The target is a winged helix-turn-helix domain-containing protein, with this sequence: MDSQSEQILKYLQAGNALTPLEALRKFNCLRLGARIYDLRQQGYVINSLIIKDDISGKRYARYSLVSLN

The starting design is a 92-residue minibinder: MLEEIIKRAKKIIKNLKTAKQDNEKLGDLADVITEILIEKGLEELMDEVEDKIYDIIGDFLDDAEAGKASKKSLKETAEKLLNIVKEIEEAN

Co-folded model of the target and the binder:
């Protein structure tokens, strides 16, 4: 697991949700979906919701960890 | 296994075309298509492919929120997503 994936995991484990723009700003992560794939391969249960940016109307994923396992 | 992931994506798309609409499946499908891209070693195309996927789904969801969505528009959305899967299959 690389440093970005570890930072993202810790952020999610703290009960936070994460979007691609937040991941870029907070962790310099350019491809959040790929890092989420990596975490899922390691057994983390991460859901995704398609949300809409209120200003641009553009849609994207918002990821969160399912804490029960 | 890449072949199993591709079969999953095609099955989800087929069910969208032939069964009642299930809007929650669109998010699952987006995730599965992204998995195909990564398993093919094409992660560098992630931004472009995600933009296409979410634009396609977003157009449908915008119509659904406005009360304009139909079974035909869901089928058209599913066909566009299938074309993305086929393009990924052919990229190598």
């Amino acid at each position: 697991m690389d440093s970005q994936s570890e930072q993202i995991l810790k952020y999610l484990q703290a009960g936070n949700a994460l979007t691609p723009l937040e991941a870029l700003r907070k962790f310099n992560c350019l491809r959040l979906g790929a890092r989420i794939y990596d975490l899922r391969q390691q057994g983390y249960v991460i859901n995704s919701l398609i949300i809409k940016d209120d200003i641009s109307g553009k849609r994207y994923a918002r990821y969160s960890l399912v804490s029960l396992n | 296994m890449l072949e199993e992931i591709i079969k999953r994506a095609k099955k989800i798309i087929k069910n969208l075309k032939t069964a009642k609409q299930d809007n929650e499946k669109l998010g699952d499908l987006a995730d599965v298509i992204t998995e195909i891209l990564i398993e093919k070693g094409l992660e560098e195309l992630m931004d472009e492919v995600e933009d296409k996927i979410y634009d396609i789904i977003g157009d449908f969801l915008d119509d659904a929120e406005a009360g304009k969505a139909s079974k035909k528009s869901l089928k058209e959305t599913a066909e566009k997503l299938l074309n993305i899967v086929k393009e990924i299959e052919e990229a190598n």

The site has two parts. The target's helical side offers Gly33, Ala34 and Tyr37, flanked by Arg31, Arg35 and Arg40. Its strands offer Ser48 and the hydrophobic Ile50, along with Lys52, Lys58 and Arg59. The binder meets this positively charged surface with its second and third helices, both rich in acidic residues.

Every structure and binding outcome here is computed, and none is measured. Each mutant is built on the best design so far, and swaps always refer to binder residues.

The first mutant makes two swaps in helix 2, Glu35→Ala and Ile38→Val. Both old residues rest against target Tyr37, and the isoleucine also meets target Ala34. With these swaps in place, predicted binding is stronger than for the starting design. The smaller side chains keep those contacts, and binder Thr34 now reaches target Gly33, suggesting that less bulk lets the helix settle closer. Both swaps carry forward.

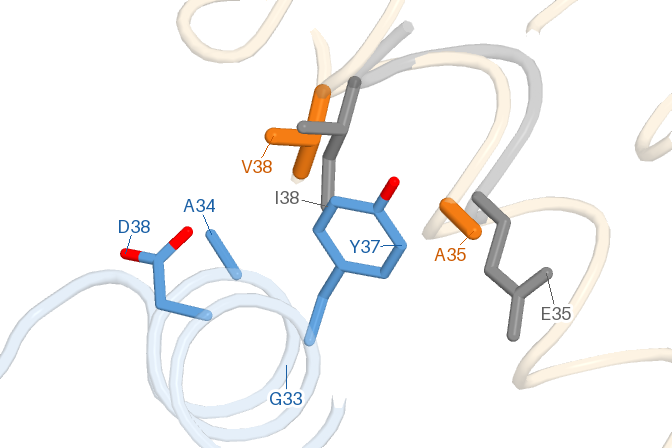
Ile38→Val and Glu35→Ala near target Gly33, Ala34 and Tyr37, with old side chains gray, new ones orange and target residues blue. The close-ups each come from a single predicted structure, whose polar contacts are dashed; the discussion ignores those that don't recur across predictions.

Next come Leu26→Phe, Val38→Ala, Glu39→Phe and Leu61→Arg. On the target, the old residues respectively graze Ile50, touch Ala34 and Tyr37, hydrogen-bond to Tyr37 and lean on Arg59. The mutations severely compromise predicted affinity. No reliable pose emerges, but losing a hydrogen bond and setting arginine beside arginine are plausible costs.

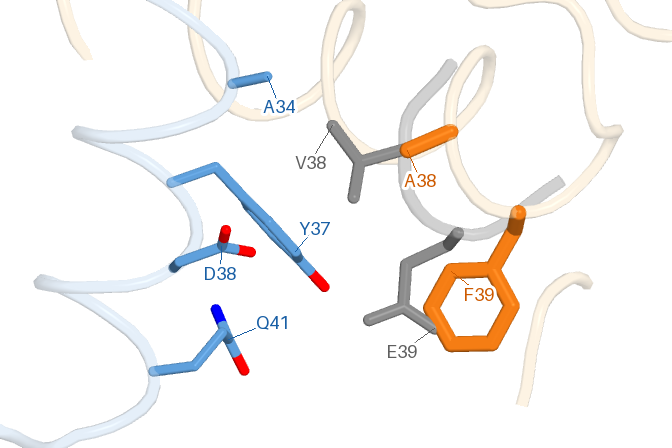
Val38→Ala and Glu39→Phe near target Ala34, Tyr37 and Gln41.

Asp31→Ile, Ala35→Leu and Leu61→Glu follow. Binder Asp31 forms a salt bridge with target Arg40 and a hydrogen bond with target Ser48, while the alanine touches target Tyr37 and the leucine target Arg59. In the prediction, the changes seem to hurt badly. The binder's placement becomes uncertain, perhaps because isoleucine can supply neither of the aspartate's polar interactions.

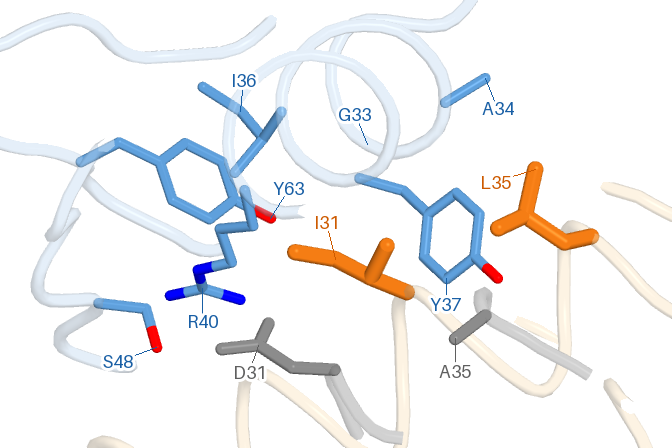
Asp31→Ile and Ala35→Leu near target Tyr37, Arg40 and Ser48.

Another mutant combines Thr34→His, Glu39→Ile, Glu43→Trp and Gly58→Trp. The first two positions touch target Gly33 and Tyr37, binder Glu43 pairs with target Arg35, and the glycine skims target Arg59. Assuming the binder acquires all four, the complex is expected to be far less stable. There is no dependable structure to inspect, though so much added bulk could crowd the interface.

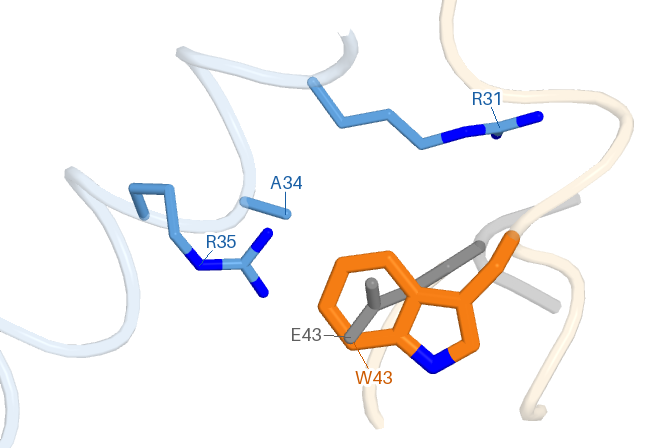
Glu43→Trp beside target Arg31, Ala34 and Arg35.

Asp31→Arg and Glu43→Ile replace the acids paired with target Arg40 and Arg35. As a variant of the best design so far, this is predicted to be a much weaker binder. Its pose is unresolved. A likely reason is that both acids are gone and a positive charge would now face target Arg40.

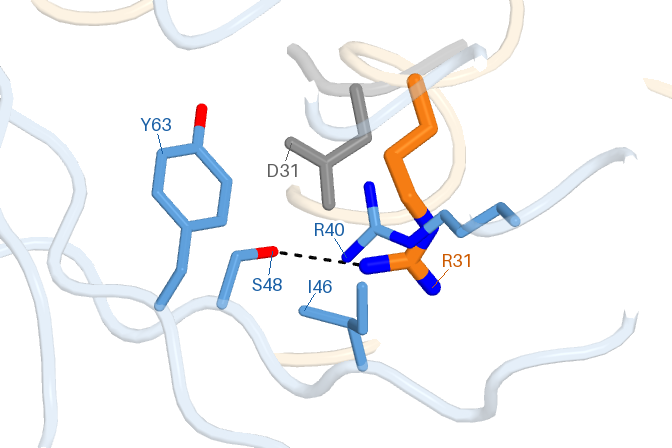
Asp31→Arg beside target Arg40, Ser48 and Tyr63.

Asn23→Trp and Gly58→Gln alter residues that only brush target Ile50 and Arg59, respectively. With this pair in place, modelled binding is far weaker than for the best design so far. No clear pose results, and such faint original contacts do little to explain the loss.

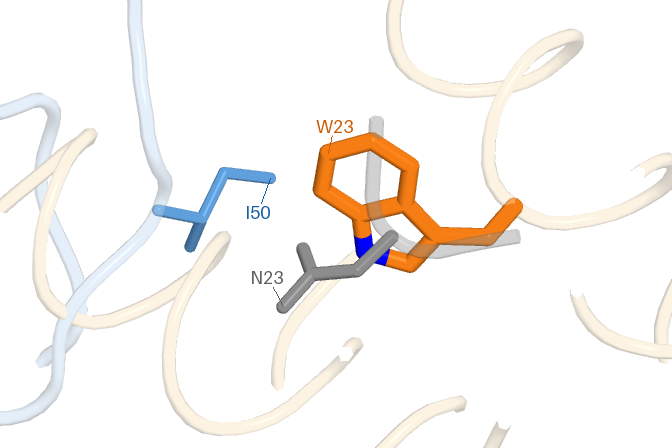
Asn23→Trp near target Ile50, with the mutant laid onto the earlier design's pose.

Now consider Asp31→Thr, Val38→Ser, Glu43→Asp and Asp62→Thr. The valine sits against target Ala34 and Tyr37, and the acids form salt bridges with target Arg40, Arg35, Lys52 and Arg59. These mutations sharply reduce computed affinity. Binder Thr31 finds a hydrogen bond to target Tyr63, and binder Thr62 one to target Arg59, but the acids' salt bridges vanish and the serine hardly reaches the surface. The new contacts apparently cannot repay the losses.

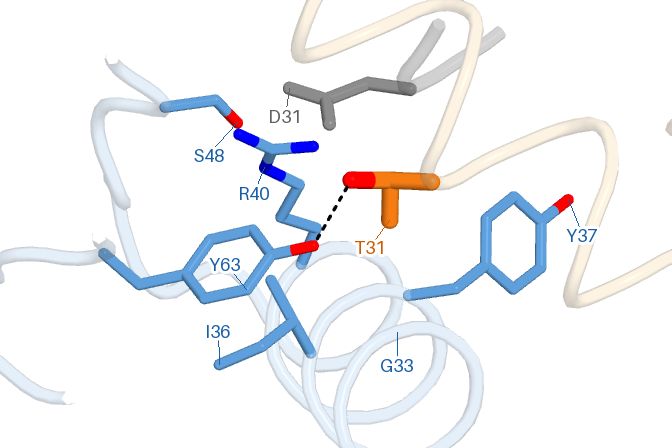
Asp31→Thr among target Tyr37, Arg40, Ser48 and Tyr63.

Glu43→Gln, Asp55→Leu, Ile57→Gln and Leu61→Met all fall in helix 3. On the target, the old residues respectively pair with Arg35, graze Lys58, and touch Ile50 and Arg59. The changes seem to do serious harm to predicted binding. Without a trustworthy pose the cause is unclear, though the binder gives up both negative charge and a hydrophobic partner for target Ile50.

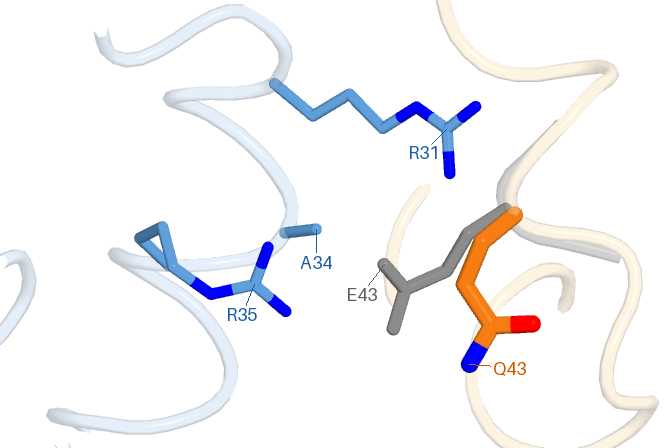
Glu43→Gln near target Arg31, Ala34 and Arg35, with the mutant overlaid on the earlier design's pose.

The next mutant carries Gly27→Ala, Glu44→Asp and Lys52→Arg. The glycine lies just within reach of target Ser48 and Ile50, the glutamate brushes target Arg31, and the lysine has no lasting target contact. If the binder takes on these swaps, the complex is predicted to be more stable.

Binder Ala27 nestles against target Ser48, Leu49 and Ile50, and binder Asn23 gains a hydrogen bond to the backbone of that isoleucine. Binder Asp44 forms a salt bridge with target Arg31. Alanine may fill a small gap while steadying the helix, although its share of the gain is not isolated. All three swaps are kept.

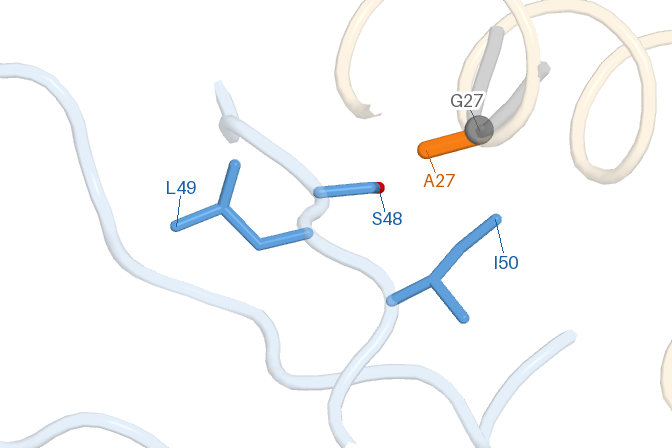
Gly27→Ala beside target Ser48, Leu49 and Ile50.

Ala27→Gly, Ala35→Glu and Val38→Ile restore starting residues at positions facing target Ser48 through Ile50, Tyr37 and Ala34. This variant is computed to be a far weaker binder than the best design so far. The glycine loses most of its hold on the strand, while the larger residues keep the same partners, possibly with a poorer fit.

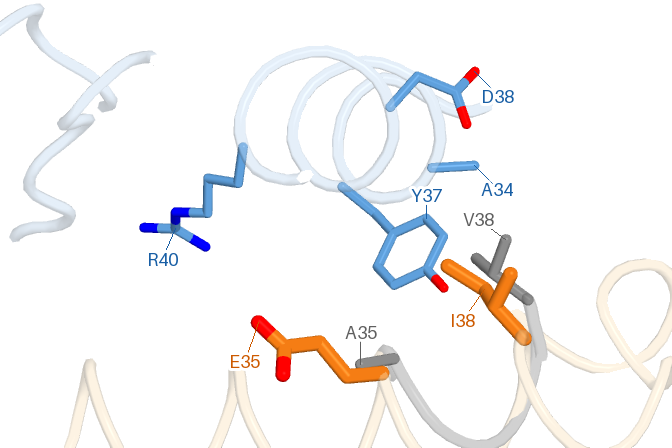
Val38→Ile and Ala35→Glu near target Ala34, Tyr37 and Arg40.

Ile5→Val, Asp31→Leu, Tyr54→Arg and Asp62→Glu come next. The isoleucine grazes target Tyr37, the aspartates pair with target Arg40, Lys52 and Arg59, and the tyrosine lies across target Ile50 and Arg59 through Ala61. With these in place, predicted binding is much weaker. The binder has no well-defined placement, plausibly because it loses both an aromatic surface and the partner for target Arg40.

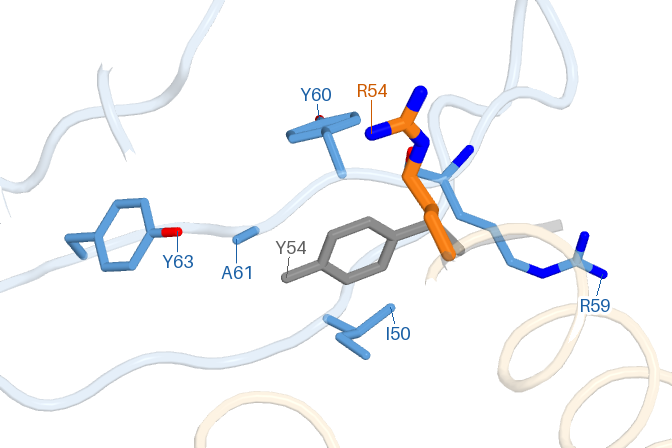
Tyr54→Arg near target Ile50, Arg59, Tyr60 and Ala61.

Another set is Ile5→Leu, Lys11→Arg, Asn23→Glu and Ile53→Val. The asparagine touches target Leu49 and Ile50 and hydrogen-bonds to the latter's backbone. Binder Ile5 skims target Tyr37, and the other two make no consistent contact. Together the mutations boost predicted affinity.

Binder Glu23 loses the hydrogen bond, but binder Thr34 and Met46 now meet target Gly33, and binder Glu43 rests against target Arg31. The binder may shift toward the target's helical side, though the contacts offer no clear explanation for the gain. All four swaps carry forward.

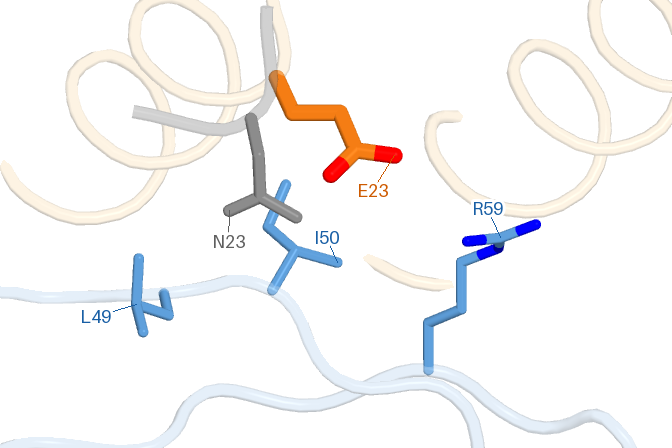
Asn23→Glu near target Leu49, Ile50 and Arg59.

Val38→Leu, Asp55→Tyr, Gly58→Tyr and Asp62→Glu each enlarge a residue. The valine touches target Ala34 and Tyr37, and the glycine brushes target Arg59. Binder Asp55 now pairs with target Lys58, and binder Asp62 with target Lys52 and Arg59. The changes seem to hurt modelled binding greatly. Both tyrosines find contacts on the strands, but the salt bridges from positions 55 and 62 disappear, which may outweigh the extra packing.

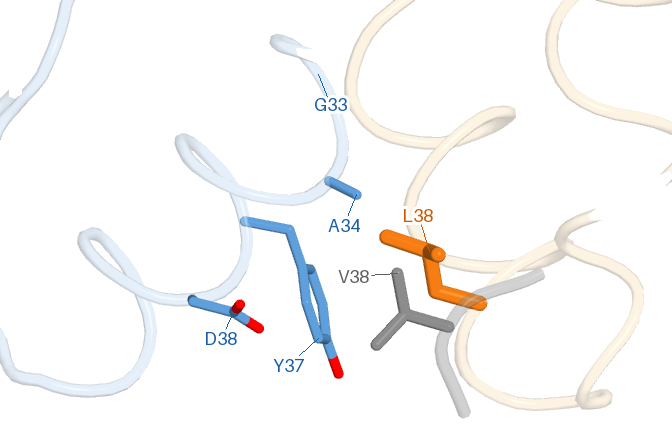
Val38→Leu beside target Gly33, Ala34 and Tyr37.

In Ala35→Met, Glu39→Ser, Asp44→Tyr and Asp55→Glu, the first two old residues contact target Tyr37, the third now only grazes target Arg31, and the fourth pairs with target Lys58. Should the binder acquire these, the complex is expected to be much less stable. The methionine reaches target Arg40 and the serine keeps the hydrogen bond to target Tyr37, but binder Glu55 loses the salt bridge. Side-chain length may matter there as well as charge.

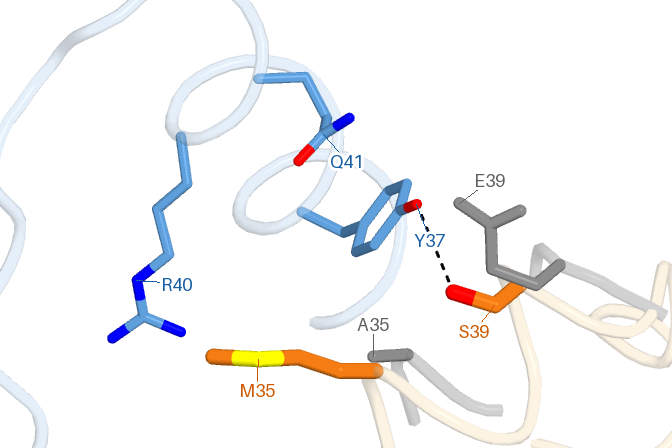
Ala35→Met and Glu39→Ser near target Tyr37, Arg40 and Gln41.

Glu43→Gln, Tyr54→Phe and Leu61→Glu change the partner of target Arg35, the ring lying across the strands, and a leucine touching target Ile50 and Arg59. This variant is predicted to bind about as well as the best design so far. Phenylalanine keeps the ring's contacts, suggesting that the hydroxyl is dispensable. The salt bridge to target Arg35 goes, perhaps offset by new ones from binder Glu61 to target Arg59 and binder Asp44 to target Arg31. The swaps are not kept.

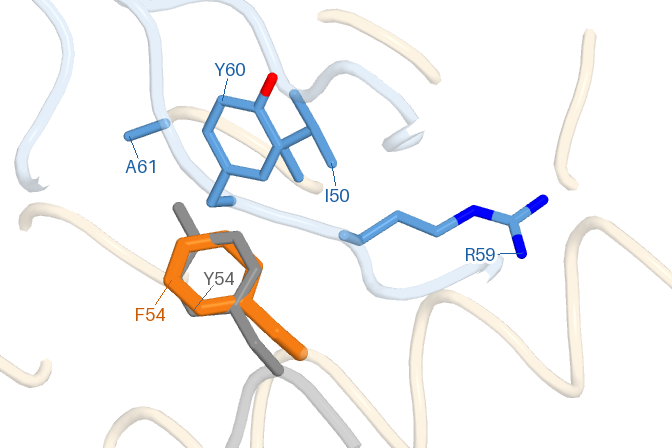
Tyr54→Phe against target Ile50, Arg59, Tyr60 and Ala61.

Glu23→Asp, Asp31→Gly and Asp51→Arg follow. Binder Asp31 holds target Arg40 and Ser48, while the other two lightly touch target Ile50 and Lys58. With these swaps in place, computed binding is far weaker. No convincing pose appears, consistent with losing a polar anchor and adding positive charge near a lysine.

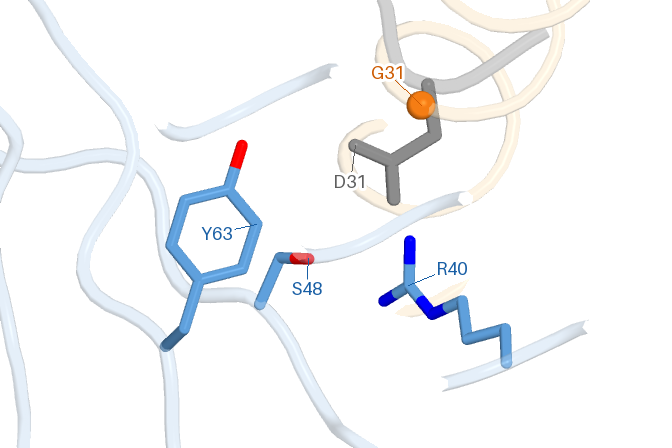
Asp31→Gly beside target Arg40, Ser48 and Tyr63.

Ala27→Gly and Val38→Ile return, this time with binder Ala35 untouched. Binder Ala27 sits against target Ser48 and Ile50, and the valine against target Ala34 and Tyr37. The pair severely compromises predicted affinity. Glycine retains only a glancing contact with target Ile50, while isoleucine keeps the valine's partners. One methyl group too few may leave a gap, one too many may crowd, or both.

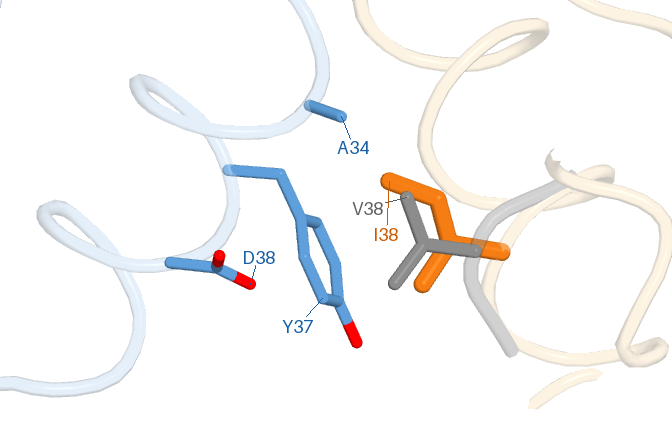
Val38→Ile beside target Ala34, Tyr37 and Asp38.

Leu5→Arg, Glu43→Ala, Asp51→Lys and Glu65→Lys make the binder more positive. The leucine and aspartate skim target Tyr37 and Lys58, while the glutamates pair with target Arg35 and Arg59. The changes seem to hurt predicted binding a great deal. Those salt bridges are lost and binder Lys51 sits close to target Lys58, so a poorer charge match is the likely cause.

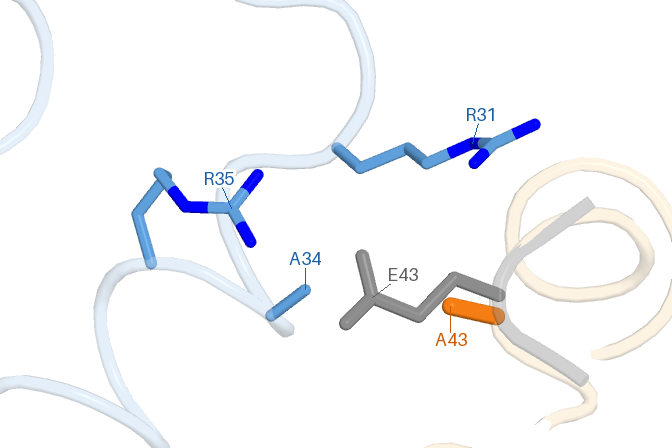
Glu43→Ala beside target Arg31, Ala34 and Arg35.

The best design overall is predicted to bind far better than the start. It carries Ile5→Leu, Lys11→Arg, Asn23→Glu, Gly27→Ala, Glu35→Ala, Ile38→Val, Glu44→Asp, Lys52→Arg and Ile53→Val.

Its sequence is: MLEELIKRAKRIIKNLKTAKQDEEKLADLADVITAILVEKGLEDLMDEVEDRVYDIIGDFLDDAEAGKASKKSLKETAEKLLNIVKEIEEAN

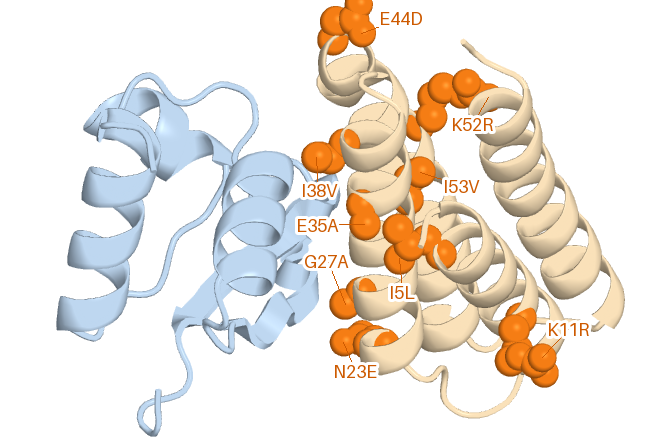
The final complex, with the target pale blue, the binder pale orange and side chains that differ from the start as orange spheres.

So what does this target want? Every mutant changes several residues, so the lessons for single positions are inferences. On binder helix 2, the predictions favor small hydrophobic side chains: Ala27 against target Ser48 and Ile50, Ala35 against target Tyr37, and Val38 against target Ala34 and Tyr37. They also favor binder Asp31 as the partner for target Arg40 and Ser48, and binder Glu39 for a hydrogen bond to target Tyr37.

On helix 3, they favor an aromatic ring at position 54, either tyrosine or phenylalanine, with acids nearby: Asp55 for target Lys58, Asp62 for target Lys52 and Arg59, and Glu65 for target Arg59. Binder Glu43 and Met46 cover target Arg31 and Ala34, though glutamine at 43 is tolerated alongside phenylalanine at 54 and glutamate at 61.

The predictions argue against replacing binder Asp31, moving away from alanine at 27 or valine at 38, enlarging Ala35 or Gly58, and pointing positive charges at the target's arginines and lysines. Overall they favor a close-fitting, acidic face with compact hydrophobic side chains and an aromatic ring across the target's strands.